Scientist: The target is TilS from Vibrio, the tRNA lysidine(34) synthetase, or possibly one domain of it. The site combines a short helical stretch with nearby loops, and the design is a 75-residue helical minibinder.

Target sequence: RAIQTDTALLLPEQLGELTLSTNSEQATIAMPPHPELLRVTFNPEGLSAHPTTRNHSRKLKKLFQEYNVPSWLRRQIPILMYQDQVVAVGDLFVDQAFSGQDCELIWRKSL

Starting binder: SEEERLREFFELVKRDEEAAARFAIDFLRELGLYSEEVEAVIRRAFRNFAEEGEPEEAGEFVRWFRSIVERLARQ

A model of the two together, with the target as the first chain:
Amino acid sequence: RAIQTDTALLLPEQLGELTLSTNSEQATIAMPPHPELLRVTFNPEGLSAHPTTRNHSRKLKKLFQEYNVPSWLRRQIPILMYQDQVVAVGDLFVDQAFSGQDCELIWRKSL
Amino acid sequence: SEEERLREFFELVKRDEEAAARFAIDFLRELGLYSEEVEAVIRRAFRNFAEEGEPEEAGEFVRWFRSIVERLARQ
Repeated sequence: RAIQTDTALLLPEQLGELTLSTNSEQATIAMPPHPELLRVTFNPEGLSAHPTTRNHSRKLKKLFQEYNVPSWLRRQIPILMYQDQVVAVGDLFVDQAFSGQDCELIWRKSL
Repeated sequence: SEEERLREFFELVKRDEEAAARFAIDFLRELGLYSEEVEAVIRRAFRNFAEEGEPEEAGEFVRWFRSIVERLARQ
């Protein structure tokens, strides 16, 4: 699903809203060269990421375990993608390759 | 008797996803917290727990459901 800056994306299945905010005091993400290629997915299968707070890249399945994400919640966490790369995973972490001060991914959960 | 209902719910969560979901939804109706939107969230979570959850996670799952009830009651 496509996402635009500073515009709330209504998530399916009552998951709330996702905003890529450029006016945040808590900016943590570097904007990629082609922001129009940013997409949101809920499928973590086969994806890997390198959180800024970790020394290694890992499969998202392992990262969910490390972040103590309950199994039944994993497929409802929005994943910000740039082409085939993970940029950020919900409110859990930002990938080291996309760390910066351009924007913040904000997930306003419904429940 | 609330302890008995909680124990019943805990066992249903582990063994019978459909019955557990009905129990949860009936409980929300009793409290006046039911809506179609809330039902959709509940059924998704119970389905996901049945498909992806481990039996030892049942306690955490029940606590998660209780946290949902508490948030709805504060609204």

How do they meet?

Colleague: Every structure and binding effect here is predicted by computation, and none is measured at the bench. The binder uses helices 3 and 4. Its Asn48, Phe49, Glu57, Glu60, Phe61 and Trp64 surround target Trp72, while its Arg44 hydrogen-bonds to the target's Gln76 and Glu13 backbone.

Scientist: Each step is compared with the working design, the best so far. What do F27E and E60A do?

Colleague: The binder is predicted to bind more tightly, so both enter the working design. Position 27, in helix 2, has no lasting target contact either way. In helix 4, Glu60 lies against target Pro70 and Trp72, whereas alanine only grazes Trp72. The contacts don't explain the gain, and neither change can take sole credit.

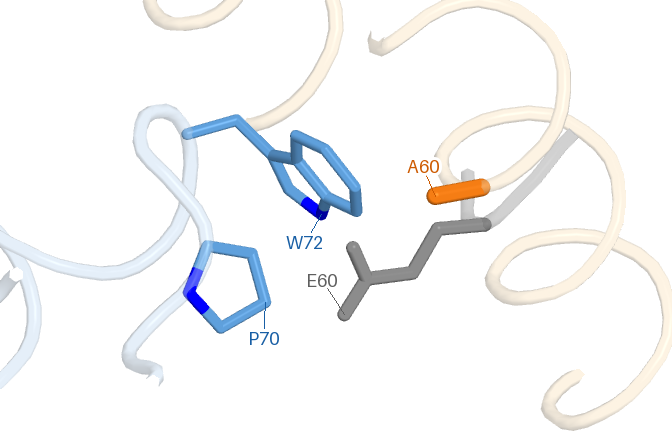
E60A beside target Pro70 and Trp72, with the old side chain gray, the new one orange and target residues blue. These views use one predicted model apiece and draw its polar contacts as dashes; only those that persist from model to model count as bonds in the text.

Scientist: What about E37P with N48Q, in helix 3?

Colleague: That pair is predicted to bind more weakly and is dropped. Proline still touches target Gln14, though it may strain the helix. Gln48 rests against target Trp72 and Arg75 but lacks asparagine's hydrogen bond to the Trp72 backbone. Binder Arg44 also loses its bond to target Gln76.

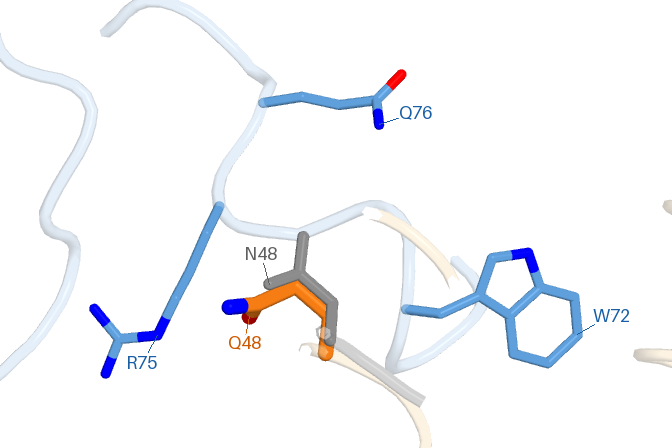
N48Q with target Trp72, Arg75 and Gln76.

Scientist: And R44H with W64L?

Colleague: This variant is predicted to bind far more weakly, so neither stays. Histidine keeps the hydrogen bond to target Gln76 but loses arginine's salt bridge and backbone bond to target Glu13, along with its Leu15 contact. In helix 4, Trp64 lies against target Trp72 and Leu73, while leucine hardly reaches Trp72. Both replacements may be too short.

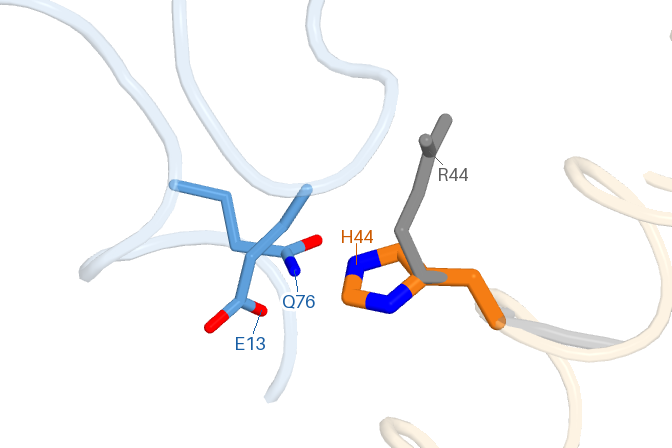
R44H with target Glu13 and Gln76, the old binder laid onto the new pose.

Scientist: How do R47Q and F61N fare?

Colleague: They give a design predicted to bind much more weakly, with no reliable placement on the target, and both are discarded. Beforehand, Arg47 has no steady target contact, while Phe61 sits against target Trp72. Replacing that ring with a small polar amide plausibly removes hydrophobic support, though this step doesn't isolate it.

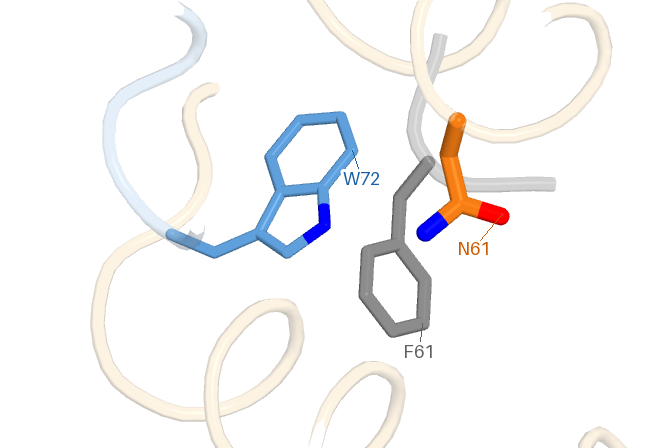
F61N beside target Trp72.

Scientist: What happens with A40I and E52D?

Colleague: The result is predicted to bind more tightly and becomes the working design. Isoleucine reaches target Glu13 and Gln14, where alanine makes no steady contact. Asp52 keeps the salt bridge to target Arg75 and adds a backbone hydrogen bond with target Ser71. Salt bridges also appear from binder Arg47 to target Glu13 and binder Glu51 to target Arg75, suggesting that helix 3 settles better overall.

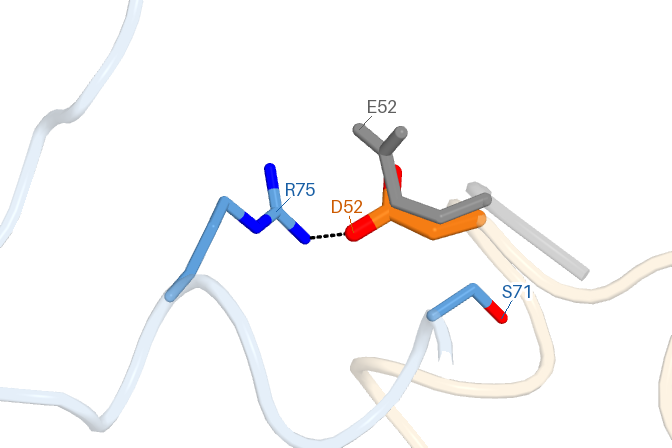
E52D with target Ser71 and Arg75.

Scientist: Then F49H and L72Y?

Colleague: With those, it is predicted to bind far more weakly, and they are set aside. His49 still meets target Trp72, and binder Tyr72 touches target Leu111 more fully than leucine does, so the contacts don't account for the loss. Histidine may be too polar to replace phenylalanine.

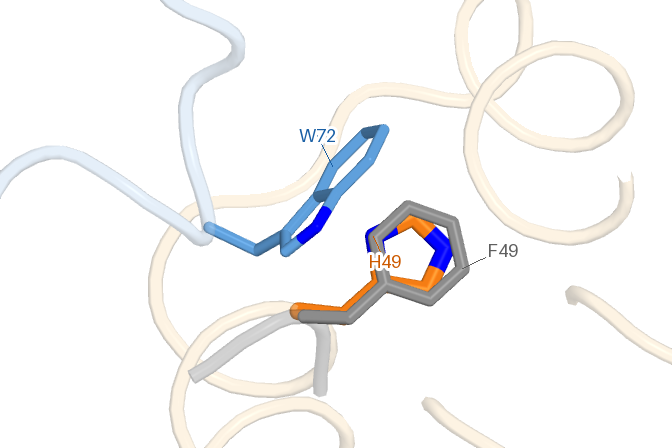
F49H beside target Trp72.

Scientist: What of R47A and R71K?

Colleague: That version is predicted to bind more weakly, so both arginines stay. Alanine gives up the salt bridge to target Glu13, while Lys71, in helix 4, preserves the contact with target Leu111. The missing charge pair is the likelier cause.

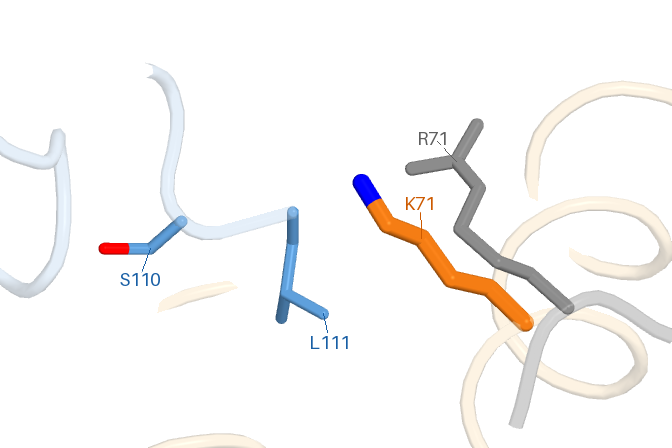
R71K with target Ser110 and Leu111.

Scientist: Suppose the changes are E51R and D52S?

Colleague: Then the binder is predicted to bind much more weakly, and neither is kept. Both salt bridges to target Arg75 vanish, although Ser52 retains the backbone bond with target Ser71. Arg51 finds no steady partner and may be repelled by the target's arginine.

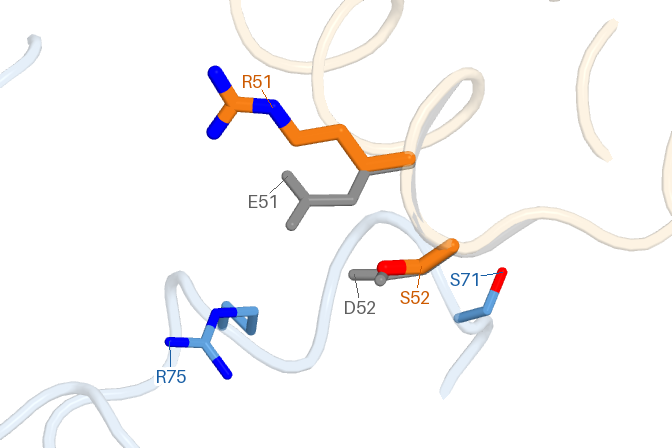
D52S and E51R with target Ser71 and Arg75.

Scientist: How about A45Q and N48H?

Colleague: This design is predicted to bind more tightly, and both changes are carried forward. Ala45 only brushes target Trp72, but glutamine hydrogen-bonds to it. His48 trades asparagine's hydrogen bonds for contact across target Trp72, Arg75 and Gln76. Binder Arg44 gains a bond to the target's Gln14 backbone, though binder Trp64 leaves Trp72. The longer amide, the flat ring or both could be responsible.

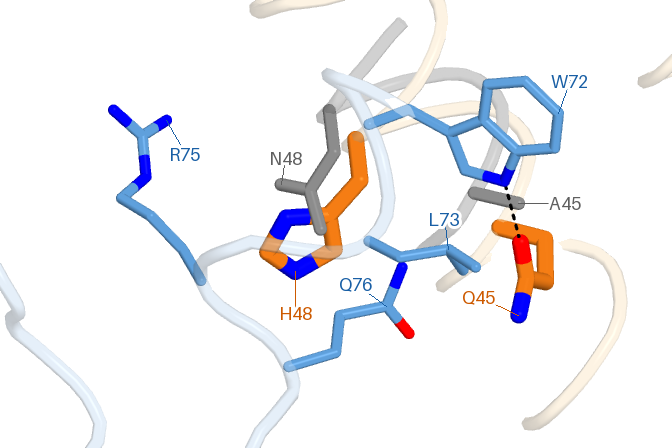
N48H and A45Q with target Trp72, Leu73, Arg75 and Gln76.

Scientist: What follows from H48F and E54D?

Colleague: Predicted binding is about the same, so the working design stands. Phenylalanine covers the same target residues as histidine, suggesting that ring shape matters more here than polarity. Position 54, in a binder loop, just skims target Ser71 with either acid.

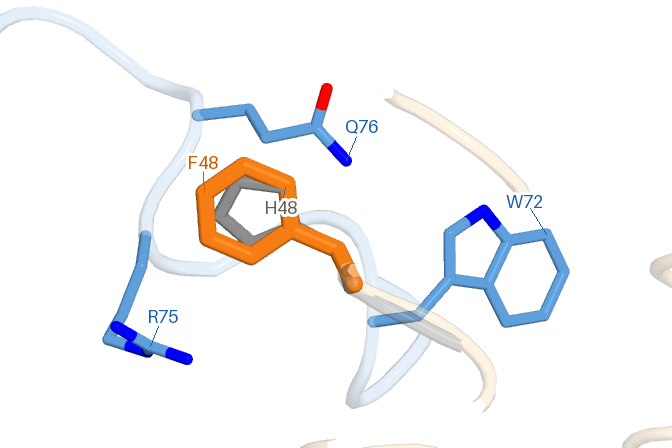
H48F with target Trp72, Arg75 and Gln76.

Scientist: And F49I together with E57K?

Colleague: The pair is predicted to bind far more weakly and is rejected. No dependable complex emerges. In the working design, Glu57 in helix 4 hydrogen-bonds to the backbone and side chain of target Ser71, and both it and Phe49 touch target Trp72. Lysine cannot accept hydrogen bonds as a carboxylate does, and isoleucine has no ring; either could matter.

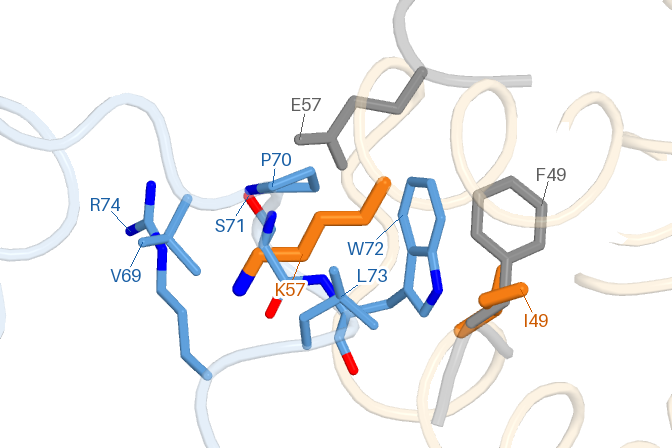
E57K and F49I laid onto the earlier design's pose, with target Pro70, Ser71, Trp72 and their neighbours.

Scientist: What do E57R and R71N give?

Colleague: A binder predicted to bind much more weakly, too uncertainly placed to read its contacts. Neither change stays. Arginine reverses the charge facing target Ser71, and asparagine shortens the side chain that meets target Leu111, so both patches may suffer.

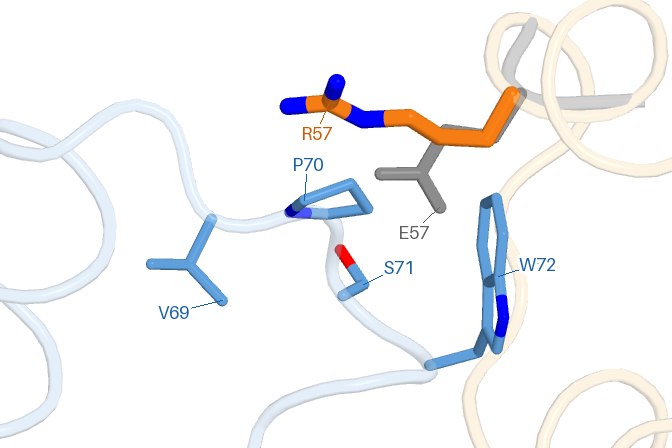
E57R laid onto the earlier design's pose, with target Val69, Pro70, Ser71 and Trp72.

Scientist: How does E37L with R71F do?

Colleague: It is predicted to bind far more weakly, without a trustworthy binding arrangement, and is dropped. Glu37 and Arg71 ordinarily touch target Gln14 and Leu111 respectively. Hydrophobic replacements might seem able to do the same, so those contacts leave the large loss unexplained.

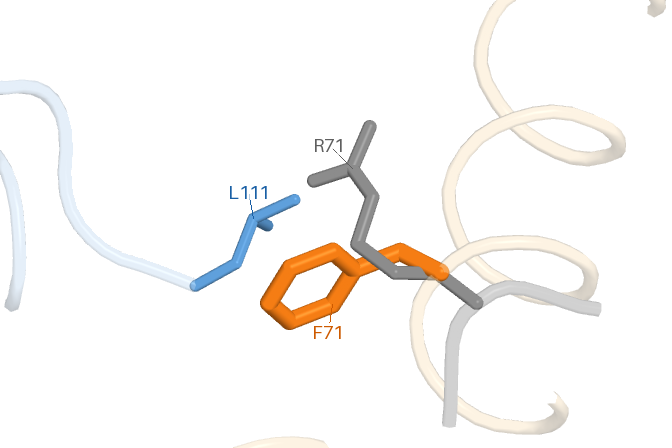
R71F beside target Leu111.

Scientist: And E37V with D52Y?

Colleague: That is predicted to bind about equally well, leaving the working design unchanged. Valine maintains the contact with target Gln14. Tyrosine replaces aspartate's salt bridge by lying along target Arg75 and hydrogen-bonding to it, while binder Glu51 loses its bridge too. The ring may compensate in a way that serine cannot.

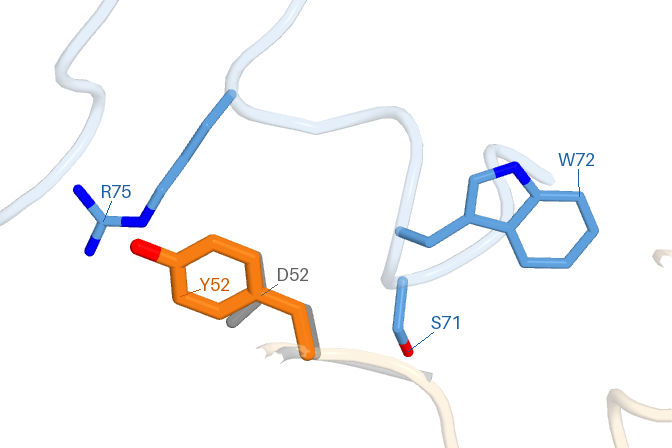
D52Y with target Ser71, Trp72 and Arg75.

Scientist: What about F49L and E57Q?

Colleague: The variant is predicted to bind much more weakly and is not kept. Its position on the target is unresolved. Leucine remains hydrophobic but removes the ring beside target Trp72, and glutamine keeps glutamate's length but removes the charge beside target Ser71. At least one of those features seems important.

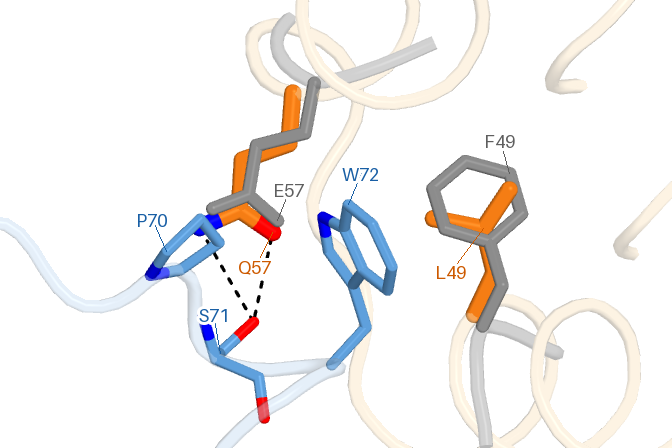
E57Q and F49L with target Pro70, Ser71 and Trp72.

Scientist: What if E57R comes with R71K?

Colleague: Again the design is predicted to bind far more weakly, with no credible placement, and both are discarded. Lys71 preserves the target Leu111 contact when paired with R47A, so suspicion falls mainly on losing Glu57 and its bonds to target Ser71.

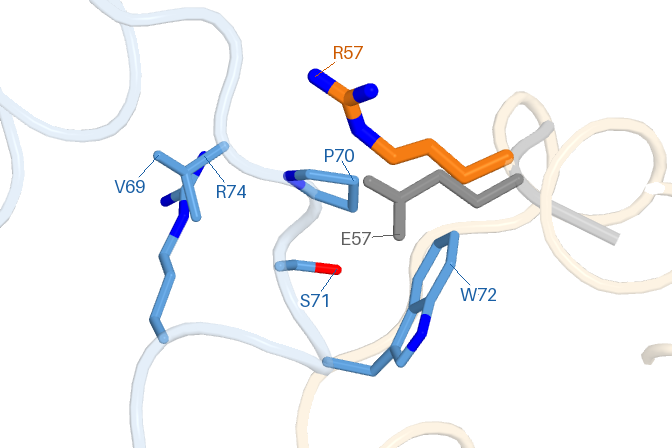
E57R with target Val69, Pro70, Ser71, Trp72 and Arg74.

Scientist: How do R44F and E57S compare?

Colleague: They leave it predicted to bind much more weakly, so the working design holds. Phenylalanine still touches target Glu13, Leu15 and Gln76 but makes none of arginine's hydrogen bonds. Ser57 stays against target Trp72 but has no bonds to target Ser71. Contact alone apparently cannot replace these polar interactions.

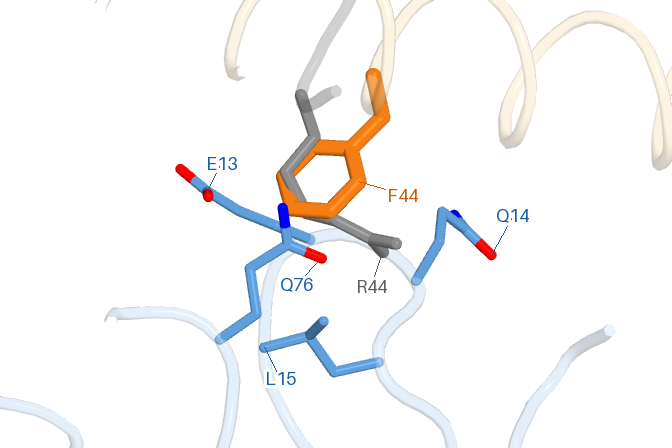
R44F with target Glu13, Gln14, Leu15 and Gln76.

Scientist: And E57D with I68Y?

Colleague: This one is predicted to bind about as tightly, and is not adopted. Aspartate keeps the target Trp72 contact but loses the bonds to target Ser71. Tyr68, like isoleucine, meets target Leu111, which gains binder Leu72 and Gln75 as neighbours and loses binder Val41. Those gains may compensate, or the negative charge at 57 may matter more than its hydrogen bonds.

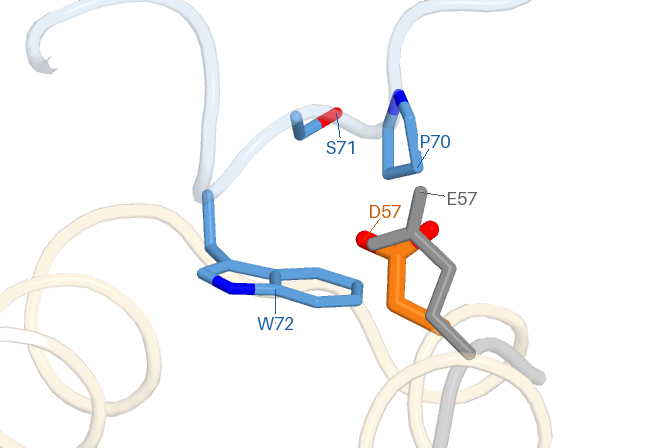
E57D with target Pro70, Ser71 and Trp72.

Scientist: Which design comes out best overall?

Colleague: The one carrying F27E, A40I, A45Q, N48H, E52D and E60A. It is predicted to bind far more tightly than the start, with a confidently modelled interface.

Final binder: SEEERLREFFELVKRDEEAAARFAIDELRELGLYSEEVEIVIRRQFRHFAEDGEPEEAGAFVRWFRSIVERLARQ

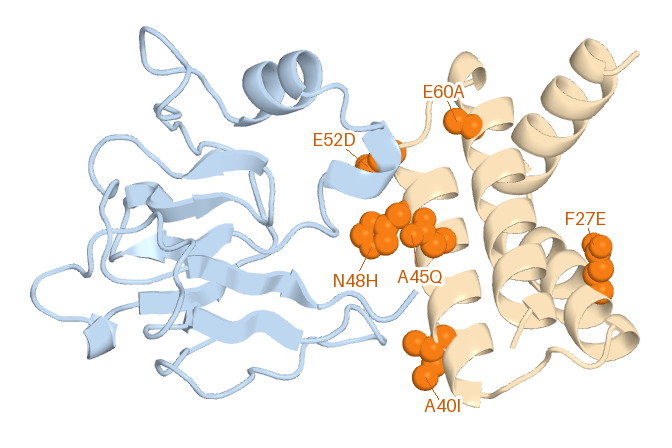
The final complex, with the target pale blue, the binder pale orange and side chains that differ from the start as orange spheres.

Scientist: So what does this target want from a binder?

Colleague: The predictions favor enclosing target Trp72 with the binder's Phe49 and Phe61, a ring at 48, a hydrogen-bonding Gln45 and a small Ala60. They favor an acid at binder position 57, near target Ser71, and acids at 51 and 52 facing target Arg75, although tyrosine at 52 appears tolerable. For the target's loop around Glu13, they favor the binder's Ile40 for packing, Arg44 for hydrogen bonds and Arg47 for a salt bridge. Binder Val41, Ile68 and Arg71 supply the contact with target Leu111.

Because the changes come in pairs, these individual preferences are inferences. With that caution, the predictions argue against replacing the binder's Arg44, Phe49 or Phe61, making position 57 neutral or positive, or leaving target Arg75 without acidic partners or a suitable substitute.